# Mutating a nanobody against Immunity protein 22

The target is Immunity protein 22 of a polymorphic toxin system from Bacillales.

Target sequence: MAIYYFLFEAIPHEDNPERKEYSGAFVNCWVNSSDVNFALKSATSYVNDQGWEIIDVDEQNIVNRERYEEDDELEESLDCFDQAVNLGISAIFYTWPYDD

Starting nanobody, numbered sequentially rather than by an antibody scheme: EVQLAESGGGLVEPGGSLRLSCAASGRTISSLPLGWGRQAPGKQRELVATIFPNGVIYYVDSVKGRFTISRDNAKNTVYLQMNSLKPEDTAVYYCNAFLGISPGTYEPSWGQGTQVTVSS

Computed backbone of the complex, before any changes:
């Protein structure tokens, strides 16, 4: 088992209420998995269940806790890493609105 | 509330270089993603580069290998080094910071923009 990190680009599903306000998002995702293909499938299912469709994978890595430890600026990333260890998956959404 | 102030734009010939700077004030943003977007006339704004707190960096495909984003947390400043500039890079460049709107969800706050013009 390892913790996989993904950086996704995603768009809201047609039936997602947030589709009216947001045209896209970066999604930072941490997944506890035995291999990268299973991790990607799990991450994709999770993001889809939130109402978003992944359109690109910009980054994927195995990460360890040491990457985040002892850096106060990485507290949220460390919390997400620990959440993935305990609960299987975590994510942060960085959304942007339609350009007016 | 955060204020973002861009500088360093200008007119440059194709193949040239420019370095954009963005000073942030109003709050500490060192733990938030910082980046740059751009908007060419008649087009939608696109995200160009983003540096996340964990050190992961996004670049739009059209600038990979030519642009480099960096941040100086001591100066609360983000930079965009633009090399090998092309006419299609002509746009207003906007600095952004992703600010939290609810737990685990962020959206960008944009600066006023700086014009970059690449012409022969």
């Amino acid at each position: 088992m390892a913790i996989y990190y993904f950086l996704f680009e995603a768009i809201p599903h047609e039936d997602n209420p947030e589709r009216k306000e947001y045209s896209g998002a970066f999604v930072n995702c941490w997944v506890n998995s035995s291999d990268v293909n299973f991790a990607l499938k799990s991450a994709t299912s999770y993001v889809n269940d939130q109402g978003w469709e992944i359109i690109d994978v910009d980054e994927q890595n195995i990460v360890n806790r040491e990457r985040y430890e002892e850096d106060d600026e990485l507290e949220e990333s460390l919390d997400c890493f620990d959440q993935a260890v305990n609960l299987g998956i975590s994510a942060i959404f960085y959304t942007w609105p339609y350009d007016d | 509330e955060v204020q973002l102030a861009e500088s360093g734009g200008g007119l440059v010939e194709p193949g040239g270089s420019l370095r954009l700077s963005c000073a942030a004030s109003g709050r500490t943003i060192s733990s938030l993603p910082l980046g740059w977007g751009r908007q060419a006339p008649g087009k939608q704004r696109e995200l160009v580069a983003t540096i996340f707190p964990n050190g992961v960096i996004y670049y739009v495909d059209s600038v990979k290998g030519r642009f480099t984003i960096s941040r100086d947390n001591a100066k609360n400043t983000v930079y965009l080094q633009m090399n090998s500039l092309k006419p299609e890079d002509t746009a207003v460049y906007y600095c952004n910071a992703f600010l939290g709107i609810s737990p685990g969800t962020y959206e960008p706050s944009w600066g006023q923009g700086t014009q970059v013009t690449v012409s022969s």

Every complex here is a computed model, and every binding outcome is predicted rather than measured.

1. The first variant changes the binder's tyrosine 106 to arginine. In the CDR3 loop, Tyr106 hydrogen-bonds to the target's Glu76, lies against Glu76, Ile92 and Tyr94, and pairs its backbone with Phe93 and Thr95. Predicted affinity is lower than for the starting design, which remains the running best. Arginine keeps the backbone bonds and forms a salt bridge with Glu76, but no longer packs against Glu76 or Ile92. The charge pair apparently cannot replace the ring's fit.

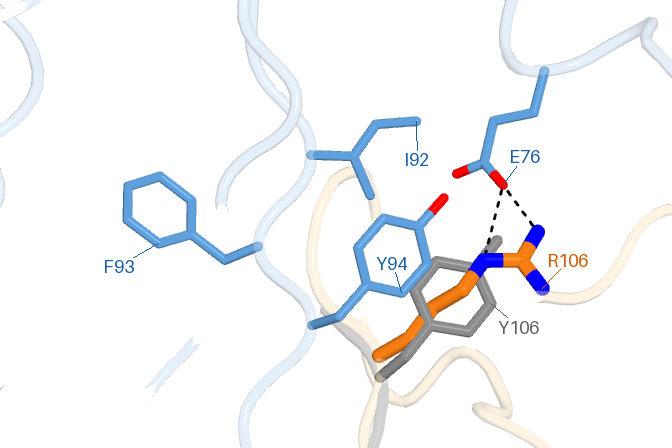
Tyrosine 106 to arginine, with the old side chain in gray, the new one in orange, and target residues Glu76, Ile92, Phe93 and Tyr94 in blue. The close-ups each come from a single predicted structure, whose polar contacts are dashed; some don't hold up in repeat predictions, and the text doesn't count them.

2. Proline 108 to glycine alters a CDR3 residue that rests on the target's Trp96 and Pro97. Predicted affinity stays about level, and the mutation is not kept. Glycine gives up both contacts but gains a backbone hydrogen bond with target Thr95, while binder Glu107 settles against target Tyr22. The gains and losses may roughly cancel.

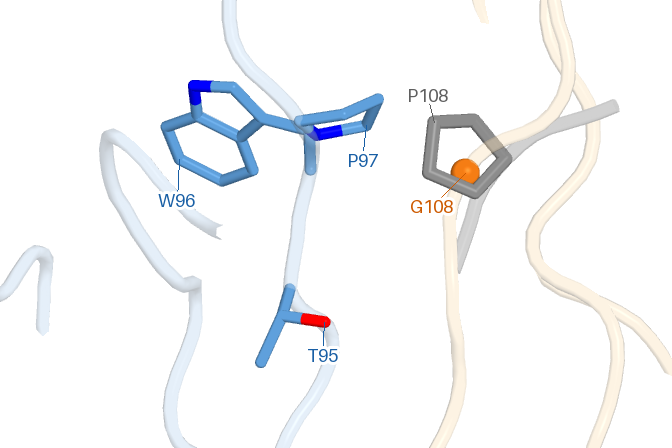
Proline 108 to glycine, beside target Thr95, Trp96 and Pro97.

3. Phenylalanine 52 to tryptophan and tyrosine 58 to glutamate come together in CDR2. Phe52 touches the target's Leu7, Phe26 and Tyr94, and Tyr58 touches its Glu9, Phe26 and Asp58. Introduced into the running best, the pair produces a large loss in predicted binding. The binder cannot be placed reliably, so its new contacts are unknown. Tryptophan might crowd its site, or glutamate might repel the acidic Glu9 and Asp58.

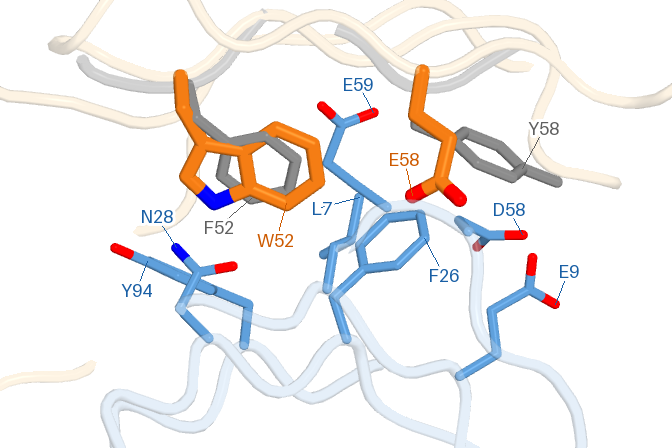
Phenylalanine 52 to tryptophan and tyrosine 58 to glutamate, laid onto the earlier pose near target Leu7, Glu9, Phe26, Asp58 and Tyr94.

4. This variant combines serine 30 to arginine with tyrosine 106 to arginine. Ser30, in CDR1, hydrogen-bonds to the target's Glu73, while Tyr106 covers its Glu76, Ile92 and Tyr94. Modelled affinity is lower than the running best's. Arg30 forms a salt bridge with target Asp71, binder Arg45 forms one with target Asp99, and Arg106 behaves as before. The added charge pairs do not seem to make up for the missing tyrosine.

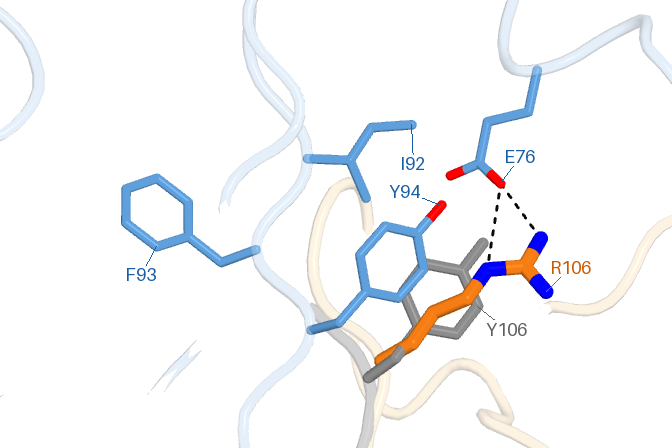
Tyrosine 106 to arginine in the double variant, with target Glu76, Ile92, Phe93 and Tyr94.

5. Phenylalanine 52 to valine replaces the CDR2 ring that meets the target's Leu7, Phe26 and Tyr94. Predicted affinity falls sharply relative to the running best, and no dependable complex emerges. Valine is hydrophobic too, but probably too short to span this patch.

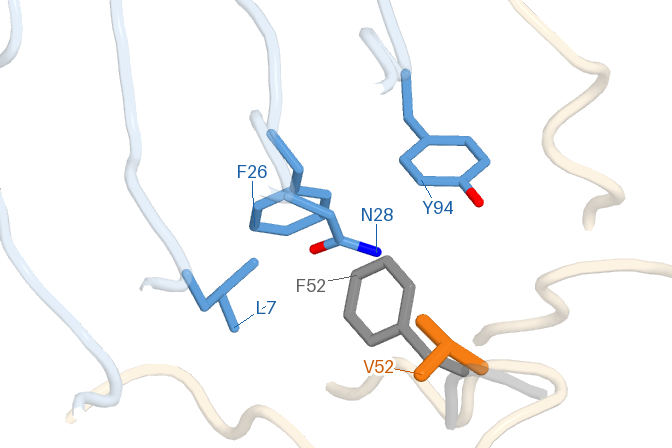
Phenylalanine 52 to valine, overlaid on the earlier pose with target Leu7, Phe26, Asn28 and Tyr94.

6. Tyrosine 106 to methionine changes the CDR3 side chain lying on the target's Glu76, Ile92 and Tyr94. In the running best, it produces a large loss in computed binding and leaves the binder's position uncertain. Methionine has neither the flat ring nor the hydroxyl, and both may matter here.

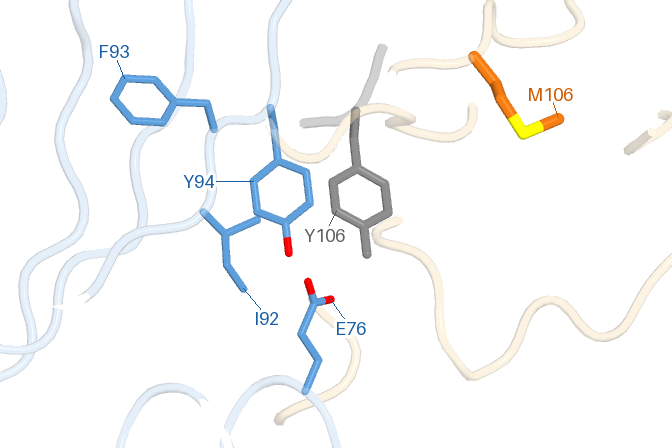
Tyrosine 106 to methionine, overlaid on the earlier pose with target Glu76, Ile92, Phe93 and Tyr94.

7. Phenylalanine 98 to alanine affects a CDR3 residue in contact with the target's Phe26 and Tyr94. Predicted affinity is far lower than the running best's. There is no trustworthy structure to inspect, but a methyl group would probably leave a gap beside those target rings.

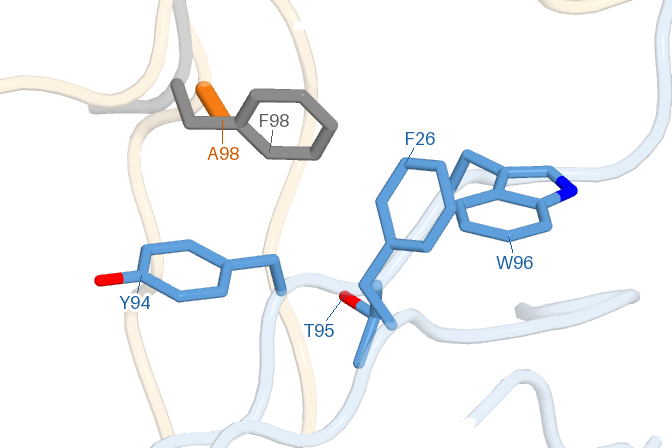
Phenylalanine 98 to alanine, laid onto the earlier pose with target Phe26, Tyr94, Thr95 and Trp96.

8. Serine 31 to histidine is paired with phenylalanine 52 to lysine. Ser31, in CDR1, touches the target's Glu73, and Phe52 sits on its Leu7, Phe26 and Tyr94. Expected affinity falls steeply against the running best, with no clear binding arrangement. Burying lysine's charge in a hydrophobic patch is a plausible cause, though the histidine's share cannot be separated.

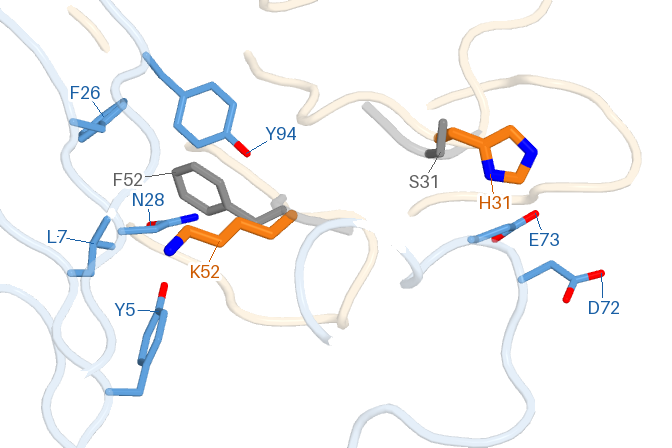
Serine 31 to histidine and phenylalanine 52 to lysine, laid onto the earlier pose near target Leu7, Phe26, Asp72, Glu73 and Tyr94.

9. Tyrosine 106 to isoleucine puts a branched side chain where the binder's ring meets target Glu76, Ile92 and Tyr94. The mutation costs the running best much of its predicted binding, and the model is too uncertain to show contacts. As with methionine, hydrophobicity alone appears insufficient.

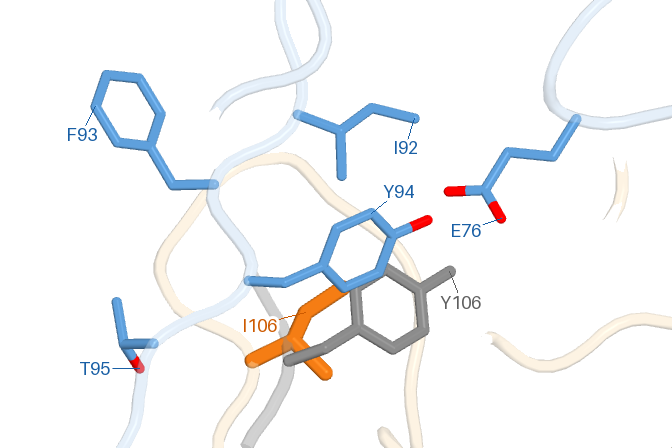
Tyrosine 106 to isoleucine, with target Glu76, Ile92, Phe93, Tyr94 and Thr95.

10. Phenylalanine 52 to methionine offers a flexible chain in place of the ring touching the target's Leu7, Phe26 and Tyr94. Computed affinity is far lower than the running best's, again without a reliable pose. Taken with valine, this suggests that the patch favors phenylalanine's particular size and flat shape.

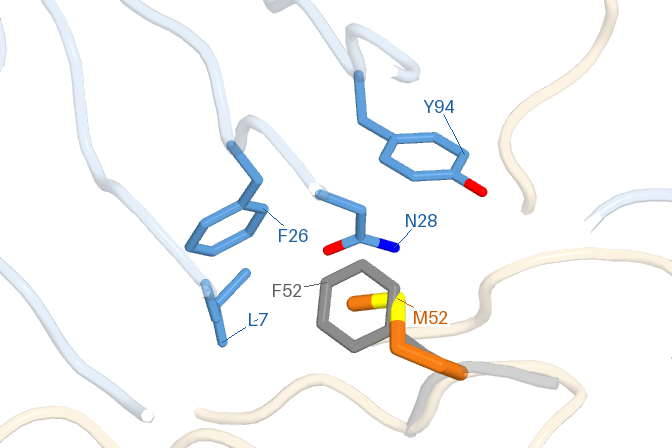
Phenylalanine 52 to methionine, overlaid on the earlier pose with target Leu7, Phe26, Asn28 and Tyr94.

11. Serine 30 to alanine comes with glycine 104 to threonine. Ser30 hydrogen-bonds to the target's Glu73, and Gly104, in CDR3, pairs its backbone with target Phe93. Predicted affinity stays roughly level, and neither mutation is carried forward. Ala30 loses the hydrogen bond but still touches Glu73, while Thr104 preserves the backbone pairing. Both positions seem tolerant, unless opposing effects are cancelling.

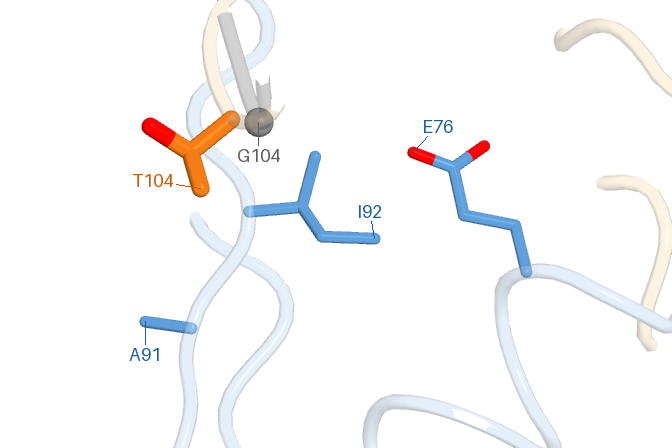
Glycine 104 to threonine, near target Glu76, Ala91 and Ile92.

12. Proline 108 to tyrosine places an aromatic ring where the binder touches the target's Trp96 and Pro97. Introduced into the running best, still the starting design, it produces a large loss in predicted binding. The modelling finds no convincing complex, perhaps because tyrosine is too long for this space.

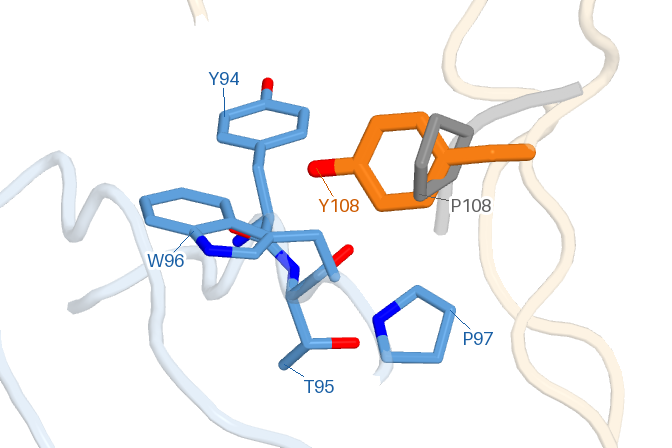
Proline 108 to tyrosine, laid onto the earlier pose with target Tyr94, Thr95, Trp96 and Pro97.

13. Proline 108 to isoleucine changes the same neighbor of target Trp96 and Pro97. Predicted affinity is far higher, and this variant becomes the running best. Ile108 forms a backbone hydrogen bond with target Thr95 while staying against Trp96. Elsewhere, binder Glu107 leans on target Tyr22, and target Asp99 trades a hydrogen bond from binder Gln39 for a salt bridge with Arg45. Isoleucine likely supplies both the backbone NH that proline lacks and the packing that glycine lacks, without tyrosine's bulk.

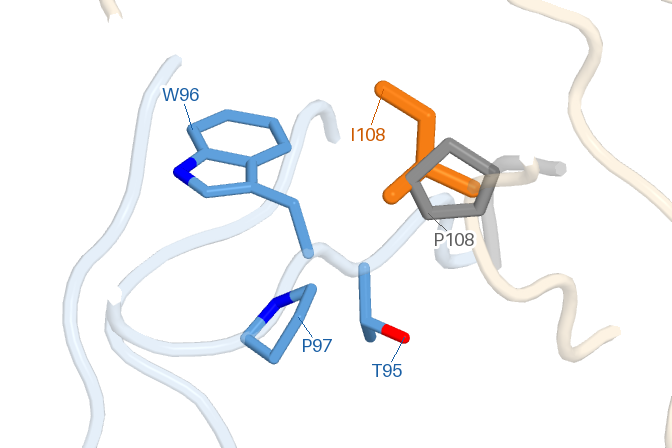
Proline 108 to isoleucine, beside target Thr95, Trp96 and Pro97.

14. Tyrosine 106 to serine retains a hydroxyl at the binder position facing target Glu76, Ile92 and Tyr94. Modelled affinity falls far below that of the new running best. Serine keeps the backbone bonds and still touches Tyr94, but loses Glu76 and Ile92. Backbone pairing apparently needs support from a side chain that reaches those residues.

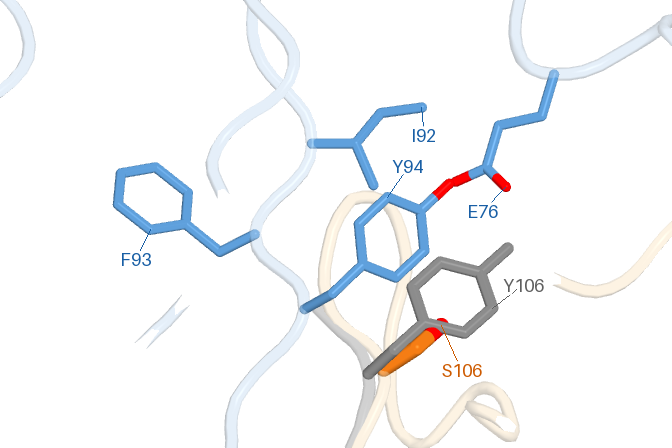
Tyrosine 106 to serine, with target Glu76, Ile92, Phe93 and Tyr94.

15. Asparagine 54 to aspartate alters a CDR2 residue that makes a backbone hydrogen bond to the target's Arg67. It produces a gain in predicted binding and joins Ile108 in the running best. Asp54 now touches target Leu74, and the hydrogen bond is gone. That exchange does not readily explain the gain, though attraction to the nearby positive Arg67 may contribute.

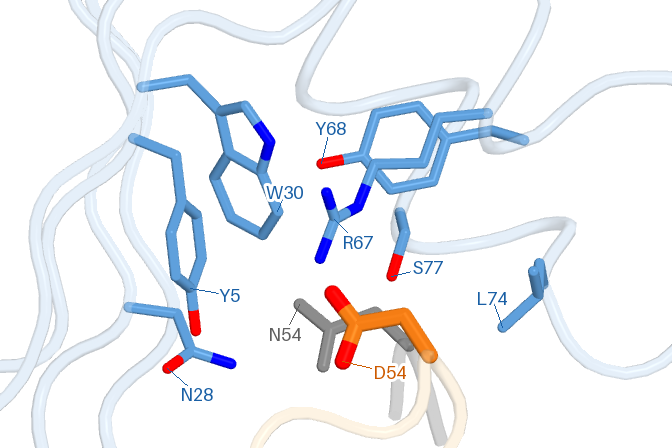
Asparagine 54 to aspartate, among target residues including Arg67, Tyr68, Leu74 and Ser77.

16. Tyrosine 58 to tryptophan is combined with threonine 105 to arginine. Tyr58 lies on the target's Glu9, Phe26 and Asp58, while Thr105, in CDR3, only grazes its Phe93. Predicted affinity is higher, and both mutations enter the running best. Trp58 keeps tyrosine's contacts, reaches target Leu7 and hydrogen-bonds to Glu9 and Asp58. Arg105 lies along Phe93 and forms a salt bridge with target Glu18. Either mutation could be responsible for the gain, which comes even though binder Val56 loses touch with target Glu59 and binder Glu107 nears the like-charged target Glu21.

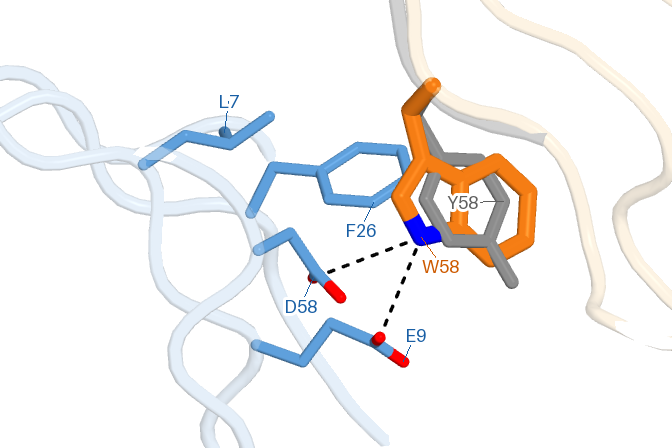
Tyrosine 58 to tryptophan, with target Leu7, Glu9, Phe26 and Asp58.

17. Aspartate 54 to asparagine accompanies tyrosine 106 to glycine. In the running best, Asp54 touches the target's Leu74 and now forms a salt bridge with its Arg67, while Tyr106 still covers target Glu76, Ile92 and Tyr94. Computed affinity falls sharply, and the pair is not kept. Both positions are left with only backbone hydrogen bonds. New contacts from binder Val56 and Arg105, and relief of the repulsion near target Glu21, do not compensate. The earlier variants suggest that both mutations contribute to the loss.

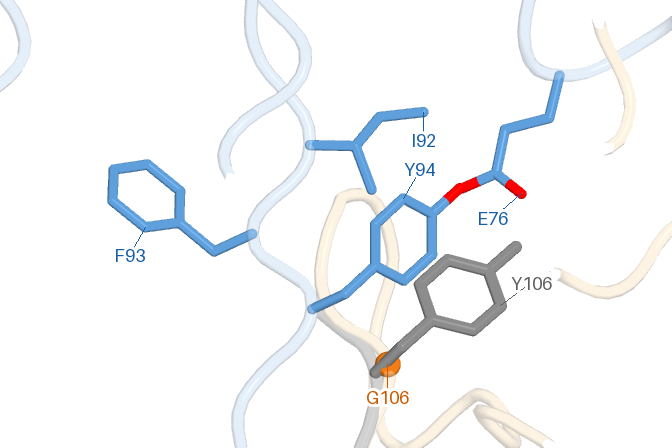
Tyrosine 106 to glycine, with target Glu76, Ile92, Phe93 and Tyr94.

18. Threonine 50 to leucine enlarges a CDR2 residue that touches the target's Phe26. It produces essentially no net change in predicted binding and is not adopted. Leu50 still meets Phe26, but binder Phe52 and Phe98 lose contact with that ring, and Trp58 no longer packs against target Glu9. Leucine seems to displace its neighbors' packing instead of adding to it.

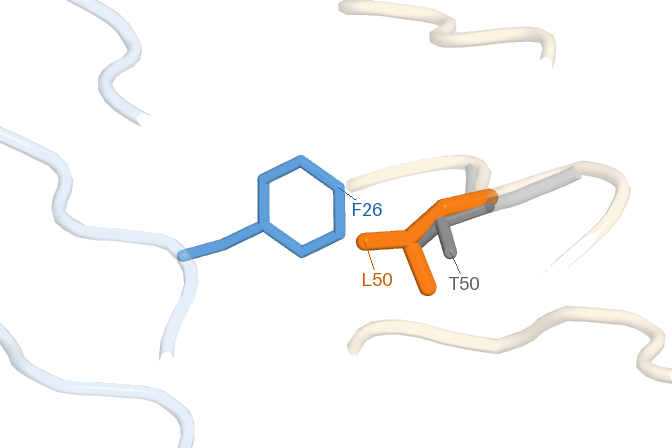
Threonine 50 to leucine, beside target Phe26.

The best design overall is variant 16, which carries asparagine 54 to aspartate, tyrosine 58 to tryptophan, threonine 105 to arginine and proline 108 to isoleucine. It is predicted to bind far better than the starting nanobody, and its interface is modelled with confidence.

Final sequence: EVQLAESGGGLVEPGGSLRLSCAASGRTISSLPLGWGRQAPGKQRELVATIFPDGVIWYVDSVKGRFTISRDNAKNTVYLQMNSLKPEDTAVYYCNAFLGISPGRYEISWGQGTQVTVSS

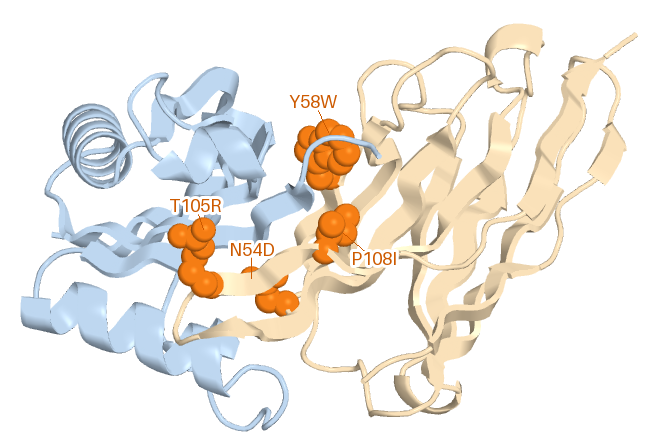
The whole final complex, with the target in pale blue, the binder in pale orange and the side chains that differ from the start as orange spheres.

The predictions favor a binder that covers the target's Leu7, Phe26 and Tyr94 with Phe52 and Phe98, and pairs its CDR3 backbone with the strand holding target Phe93 and Thr95. Along that strand, binder position 106 does best with tyrosine, which combines broad packing with a hydrogen bond to target Glu76. Position 108 favors isoleucine, a medium-sized hydrophobic residue with a free backbone NH.

Around this core, the models prefer aspartate at binder position 54, near target Arg67. They also favor Trp58 and Arg105, tested only together, which reach the target's acidic Glu9, Asp58 and Glu18. Binder positions 30, 50 and 104 appear to tolerate the modest changes tried. The predictions argue against replacing the rings at 52, 98 or 106, putting a bulky ring at 108, or giving up close aromatic packing for a salt bridge.